Client: A tyrosine sits on a helix of my target, among a proline, a methionine and several charged residues. The protein is an AlpA family transcriptional regulator from Rhodobacterales, possibly just one domain.

Target sequence: MTALTNSTAIPAEPPKFSPAALVPNALLRTPDVCAVTGMARPTLYEAMAKGIFPRPIKLGEKSSAWGAAEVNMWCAYRLAGKTEDQLKTLVIELTEARKHCA

My starting minibinder, 75 residues long: SSDFNFEKLLEGLFKFLPEDNDEVMIELVEHIRKLKDEGEFTSKNVIKVVKKVAEESGNVEKAKELIEIVKSVFQ

Computed backbone of the complex, before any changes:
């Protein structure tokens, strides 16, 4: 006999509200990402190839963007001196988190 | 050296593919970096990567120009 008391229920019934009120929803293009992170464009692409920076979402066949929150979290990890392995883990977590935004 | 050719190749690709081609550029850098890391960074292998990525992204005309960039770097 299980009551619902032993599960950590996520508030699955929040009122409908603008997604912009939850997390910064700004979508950043490559020039913005380079400016925010301090990475030159080749460095950014190499970081994605190494798995230490998240890949963009596709806005269409020829355009891509990143979430501002993802970029800011990445910058926080860099300021904290995280290792490449920790950055790879962050990238996986950020990419997985995209699936839970509605 | 192979590091020199890699840097020249990226410079040529970035000059030819401006920022509005992010998907193509990301794929190219990823595959070319893998070739370098695996000790397979040759003109022929890079050309194969360029052709594959350009065709998969529907950029067949760009494939010809990208191949010329690769040839100029490796010569």
């Amino acid at each position: 006999m299980t009551a619902l008391t032993n599960s950590t229920a996520i508030p699955a019934e929040p009122p409908k509200f603008s997604p912009a009120a939850l997390v910064p929803n700004a979508l950043l293009r490559t020039p913005d990402v380079c400016a925010v992170t301090g990475m030159a464009r080749p460095t950014l692409y190499e970081a994605m190839a190494k798995g230490i920076f998240p890949r963009p979402i596709k806005l269409g066949e020829k355009s891509s963007a990143w979430g501002a929150a993802e970029v800011n979290m990445w910058c926080a990890y860099r300021l904290a001196g995280k290792t490449e392995d920790q950055l790879k883990t962050l990238v996986i977590e950020l990419t997985e988190a995209r699936k839970h935004c509605a | 050296s192979s590091d020199f050719n890699f840097e020249k190749l990226l410079e040529g690709l970035f000059k030819f593919l401006p920022e509005d081609n992010d998907e193509v550029m990301i794929e190219l850098v990823e595959h070319i970096r893998k070739l370098k890391d695996e000790g397979e960074f040759t003109s022929k292998n890079v050309i194969k990567v360029v052709k594959k990525v350009a065709e998969e992204s529907g950029n067949v005309e760009k494939a010809k120009e990208l191949i010329e960039i690769v040839k100029s770097v490796f010569q």

Consultant: Every structure and binding effect here is a computed prediction, with no laboratory measurement behind it. Each step mutates the best design so far and is compared with it, and only improvements carry forward.

Client: Does F6W, in the binder's first helix, hurt or help?

Consultant: Neither, by prediction. The starting design has no reliable placement on the target. Trp6 packs against and hydrogen-bonds to target Glu46, but without clear benefit, so Phe6 stays.

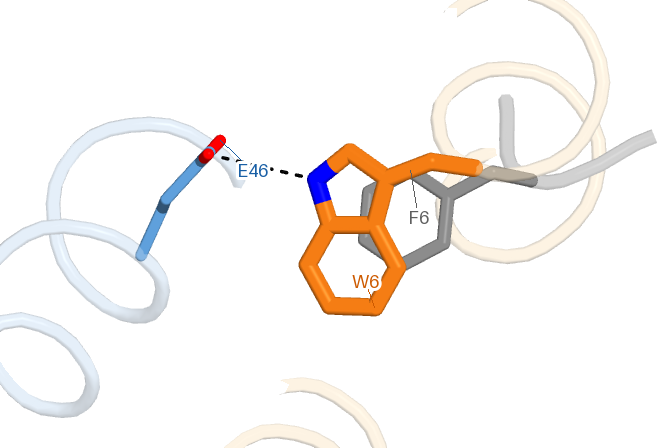
F6W beside target Glu46, with the old side chain gray, the new one orange and target residues blue. In every panel, a dashed line is a polar contact in that particular model; a bond that most other predictions lack is treated as absent in the text.

Client: Would you expect E7R+E30A to loosen the hold?

Consultant: No, the predicted hold tightens, and both carry forward. Arg7 in helix 1 has no steady partner, while Ala30 in helix 2 grazes target Ala49. Removing two acids may ease repulsion from target Glu46, but neither mutation can be credited alone.

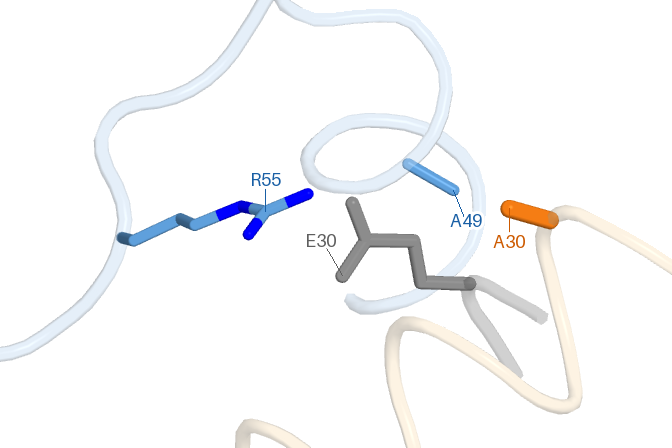
E30A with target Ala49 and Arg55.

Client: If E27R were the only difference, would binding stay the same?

Consultant: Yes, about the same in the model. Glu27 in helix 2 forms a salt bridge with target Arg55, whereas Arg27 finds no lasting contact. The bridge seems dispensable, though Glu27 stays.

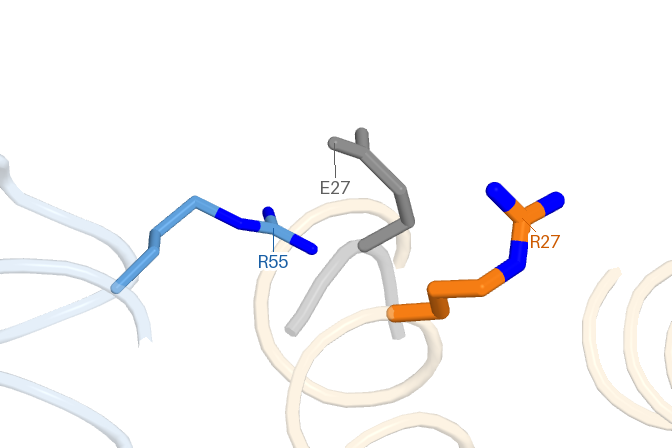
E27R with target Arg55.

Client: Does E19R+E23L help or hurt?

Consultant: It hurts predicted binding, and the binder's placement becomes uncertain. Neither Glu19 in its loop nor Glu23 in helix 2 has a steady partner beforehand, so contacts don't explain this.

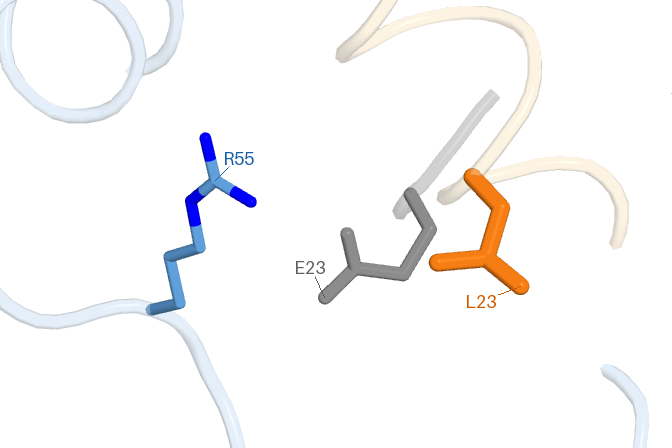
E23L with target Arg55, the variant laid onto the earlier pose.

Client: Would N21A+I26Q loosen the grip?

Consultant: Yes, the modelled grip loosens, leaving no dependable pose. The binder's loop residue Asn21 has no steady contact, but Ile26 in helix 2 rests against target Tyr45, Met48, Ala49 and Arg55. Polar glutamine probably suits that largely hydrophobic patch poorly, though the pair isn't separated.

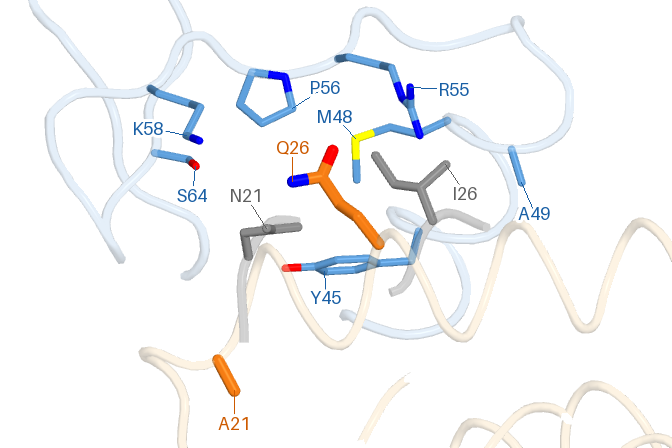
I26Q and N21A with target residues including Tyr45, Met48, Ala49 and Arg55.

Client: With only F14V changed, is binding the same?

Consultant: No, predicted binding rises greatly, and Val14 is kept. Like phenylalanine, this helix 1 valine packs against target Arg41, Pro42 and Tyr45, but it adds a backbone hydrogen bond to Arg41. Binder Leu17 gains one too, and Arg7 bonds to target Thr43, although helix 2 loses some packing. The smaller side chain may let the backbone settle closer.

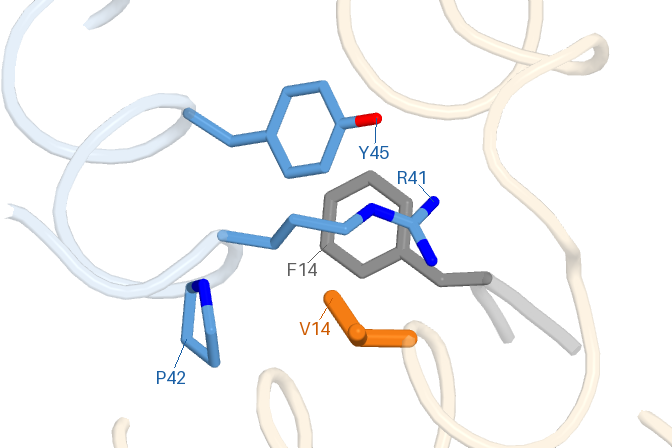
F14V with target Arg41, Pro42 and Tyr45.

Client: Is P18G+M25A a help or a hindrance?

Consultant: A predicted hindrance. Gly18 in the loop retains proline's backbone bond to target Arg41, and Ala25 in helix 2 still meets target Tyr45. However, binder Val14 and Leu17 lose their backbone bonds to Arg41. A floppier loop or thinner packing could be responsible.

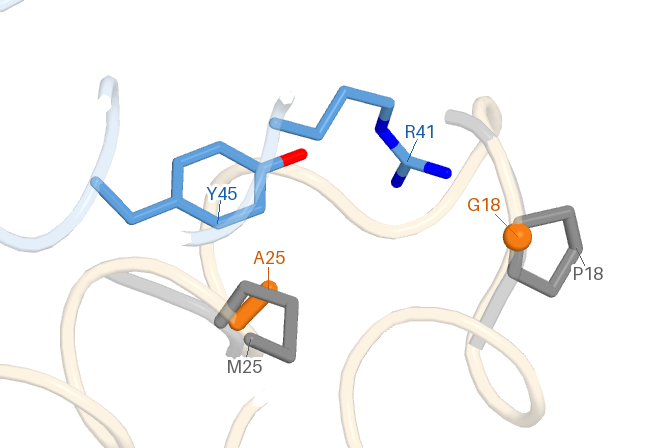
M25A and P18G with target Arg41 and Tyr45.

Client: Should R33I weaken the hold?

Consultant: No, the computed hold is about unchanged, so Arg33 stays. This helix 2 arginine forms a salt bridge with target Glu46 and lies against Ala49 and Lys50; isoleucine keeps only Lys50. Gains elsewhere, including binder Asp22 bonding to target Ser64, may offset the losses.

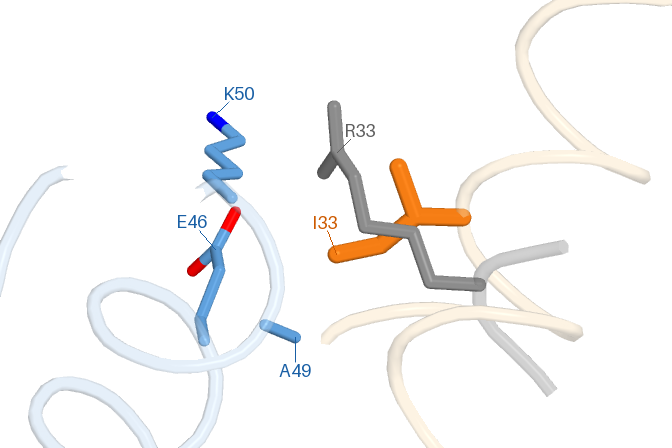
R33I with target Glu46, Ala49 and Lys50.

Client: Would D20E+R33I+A54T+S72R leave binding as it is?

Consultant: No, it increases in the prediction, and all four join the best design so far. The longer Glu20 in the loop packs against target Lys62, which Asp20 only brushes. Ile33 again keeps target Lys50, and binder Glu19 gains a salt bridge to target Arg29. Positions 54 and 72, in helices 3 and 4, make no steady contact before or after. Since R33I alone is neutral, the gain seems to need something from the others.

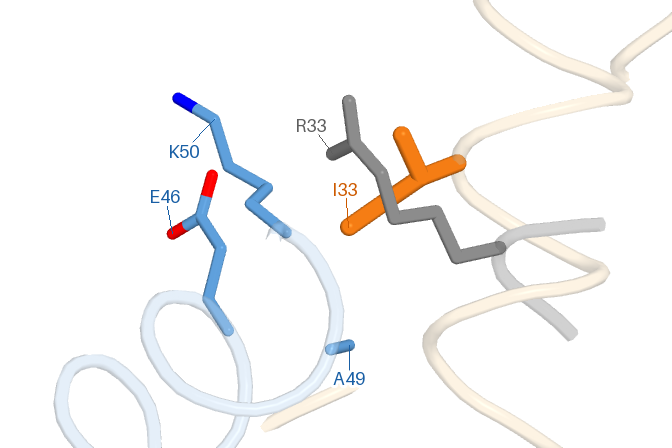
R33I beside target Glu46, Ala49 and Lys50.

Client: Does F6I+M25E hurt or help?

Consultant: It hurts predicted binding badly, and the pose shifts. Ile6 loses phenylalanine's packing against target Glu46. Glu25 gains a salt bridge to target Arg41 and a hydrogen bond to Tyr45, yet the binder's loop lets go of target Arg29 and Lys62. New polar bonds apparently need not repay a disturbed fit.

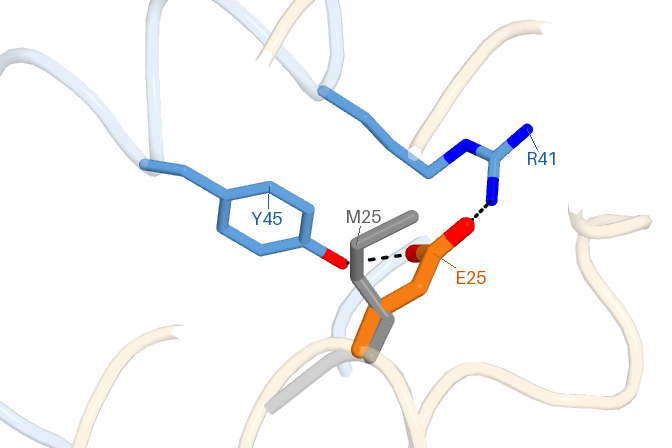
M25E with target Arg41 and Tyr45, the old binder laid onto the new pose.

Client: Would E11D+E19I+E20G+I26D loosen things?

Consultant: Yes, sharply, in a shifted predicted pose. Position 11 still only skims target Pro42, but Ile19 loses the bridge to target Arg29, and Gly20 loses target Lys62. Asp26 leaves the hydrophobic patch and bonds to target Thr30. Both the loop losses and the charge at position 26 are plausible causes.

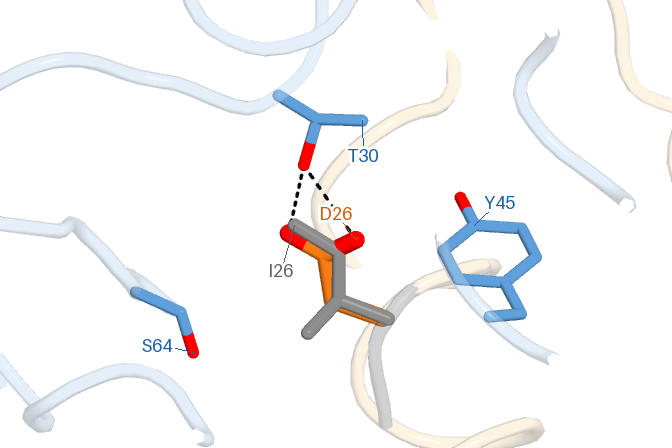
I26D with target Thr30, Tyr45 and Ser64, the old binder laid onto the new pose.

Client: If K36Y is the sole change, does binding hold level?

Consultant: No, it is predicted to decrease. Neither side chain at this helix 2 position steadily touches the target, so the contacts offer no explanation.

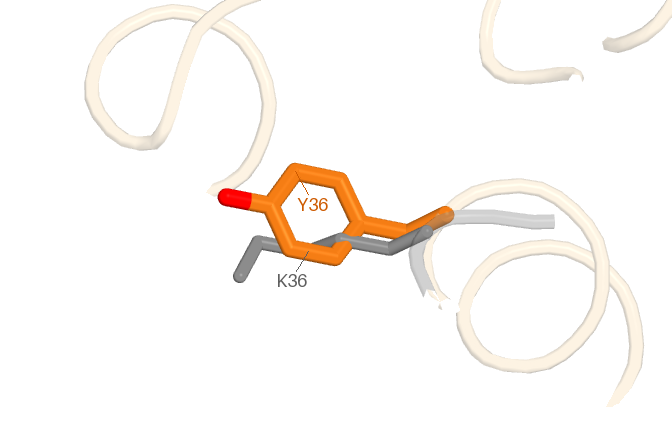
K36Y, with no target residue close enough to draw.

Client: Help or harm from L10Y+E11D+E20Y+V29I?

Consultant: Great harm, by prediction, with no trustworthy pose remaining. Beforehand, binder Leu10 packs against target Pro42 and Glu11 grazes it, Glu20 meets target Lys62, and Val29 meets target Tyr45 and Ala49. The bulky tyrosines might crowd the interface, but no single mutation can be blamed.

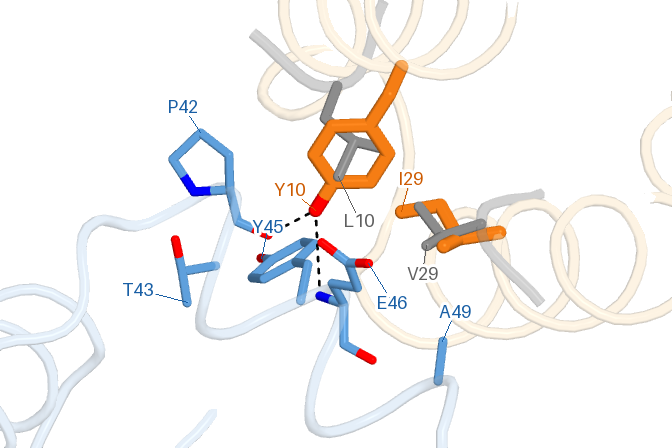
L10Y and V29I with target Pro42, Thr43, Tyr45, Glu46 and Ala49.

Client: Do you expect E19K+D22N to slacken the hold?

Consultant: Yes, the modelled hold is far weaker. Lys19 trades the salt bridge with target Arg29 for packing against Arg41. Asn22 in helix 2 keeps aspartate's hydrogen bond to target Tyr45, but bonds to Thr30 in place of Ser64. Replacing two acids with a base and an amide probably suits this positively charged region poorly.

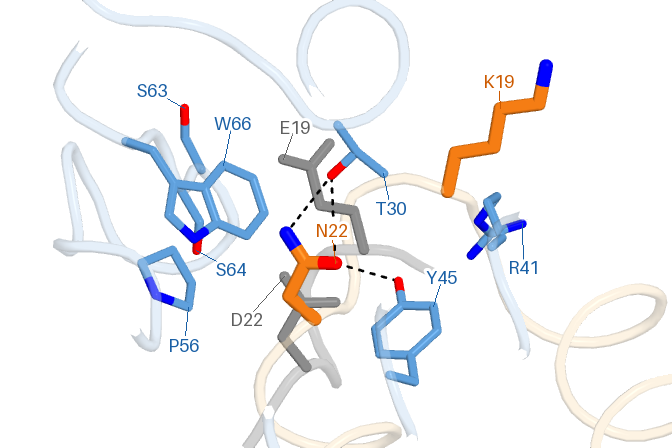
D22N and E19K with target residues including Thr30, Arg41, Tyr45 and Ser64.

Client: Would binding be the same with just R7K?

Consultant: No, computed binding falls. Arg7 by now forms a salt bridge with target Glu46, which lysine hardly reaches, and binder Glu19 loses its bridge too. With charge unchanged, arginine's reach and broad tip seem to matter.

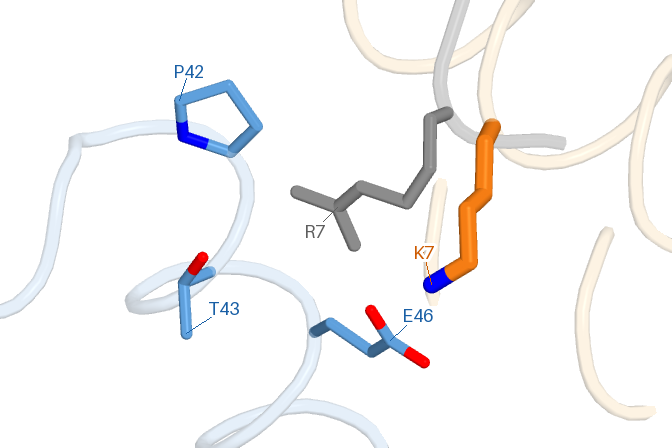
R7K with target Pro42, Thr43 and Glu46.

Client: Does F6R+V14F+E19Q+E23D help or hurt?

Consultant: It hurts severely in the model, and the binder shifts. Arg6, Phe14 and Gln19 hold none of their predecessors' contacts, and binder Arg7 loses target Glu46. Asp23 gains a salt bridge to target Lys58, apparently too little compensation. Restoring bulk at position 14 may contribute, given the F14V step.

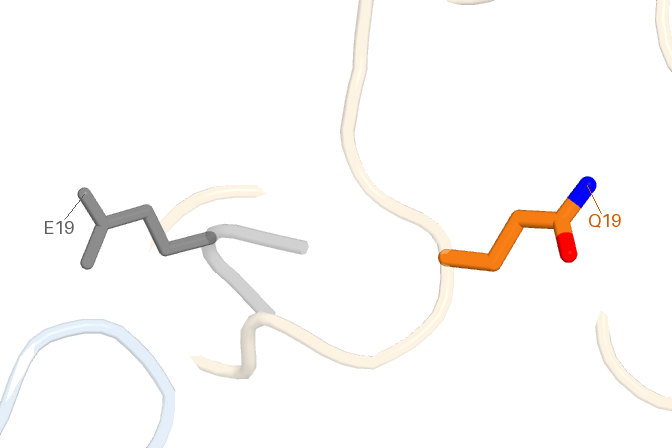
E19Q, the old binder laid onto the new pose, with no target residue near enough to draw.

Client: Would I26Y loosen the grip?

Consultant: Yes, the predicted grip loosens greatly. Tyr26 touches target Met48, Ala49 and Arg55 but loses isoleucine's contact with Tyr45. The binder's bonds to target Arg29 and Ser64 also go. The ring may be too large to sit there without displacing its neighbours.

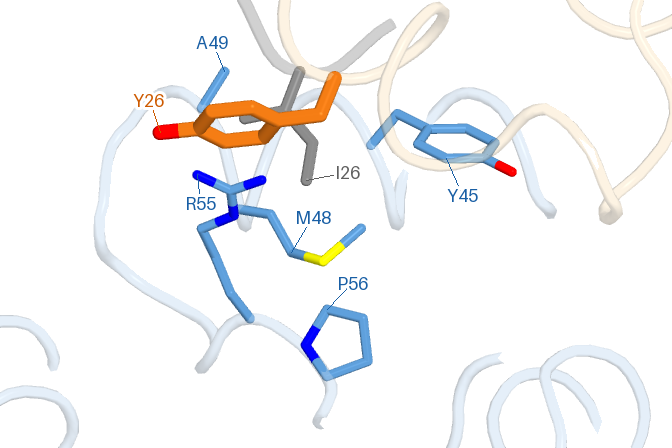
I26Y with target Tyr45, Met48, Ala49, Arg55 and Pro56.

Client: With V29I alone, does binding remain the same?

Consultant: No, predicted binding increases, and Ile29 is kept. It meets target Tyr45 and Ala49 from helix 2, as valine does, while binder Leu10 gains packing against target Glu46. The extra carbon probably fills the space better. This suggests the earlier loss involving V29I depends on its companion mutations.

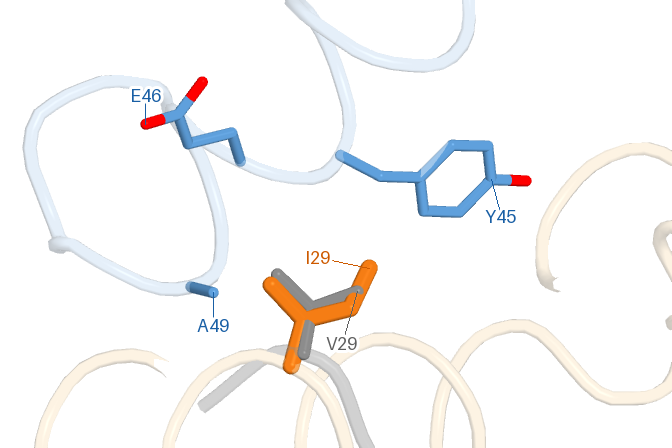
V29I with target Tyr45, Glu46 and Ala49.

Client: Which design is best overall?

Consultant: The one carrying E7R+F14V+D20E+V29I+E30A+R33I+A54T+S72R. It is predicted to bind far better than the start, with a confidently modelled interface.

Its sequence: SSDFNFRKLLEGLVKFLPEENDEVMIELIAHIIKLKDEGEFTSKNVIKVVKKVTEESGNVEKAKELIEIVKRVFQ

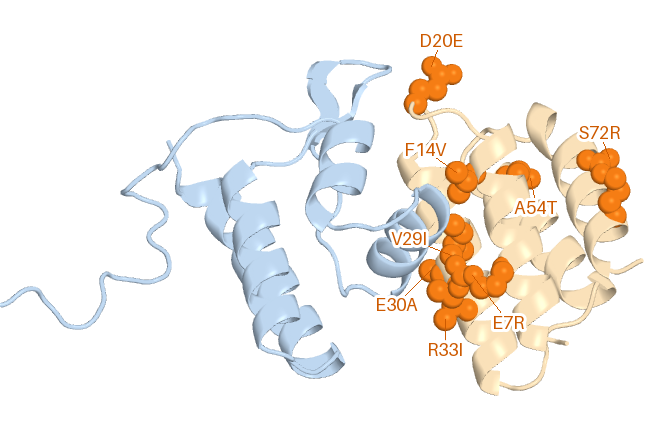
The final complex, with the target pale blue, the binder pale orange and side chains that differ from the start as orange spheres.

Client: What does this target want from a binder?

Consultant: The predictions favor moderately sized hydrophobic side chains around target Tyr45: Val14, Met25, Ile26 and Ile29, with position 14 small enough for a backbone bond to target Arg41. Binder Ala30 and Ile33 extend that surface over target Ala49 and Lys50.

Around this core, they favor acids at binder positions 19, 20 and 22, facing target Arg29, Lys62, and Tyr45 with Ser64, respectively. Target Glu46 is best served by binder Arg7, with Phe6 and Leu10 packed alongside.

They disfavor aromatic bulk at binder positions 14 and 26, and lysine at 7. Less certainly, because those mutations come in groups, they also disfavor polar side chains at 25 and 26 and losing the acid at 19.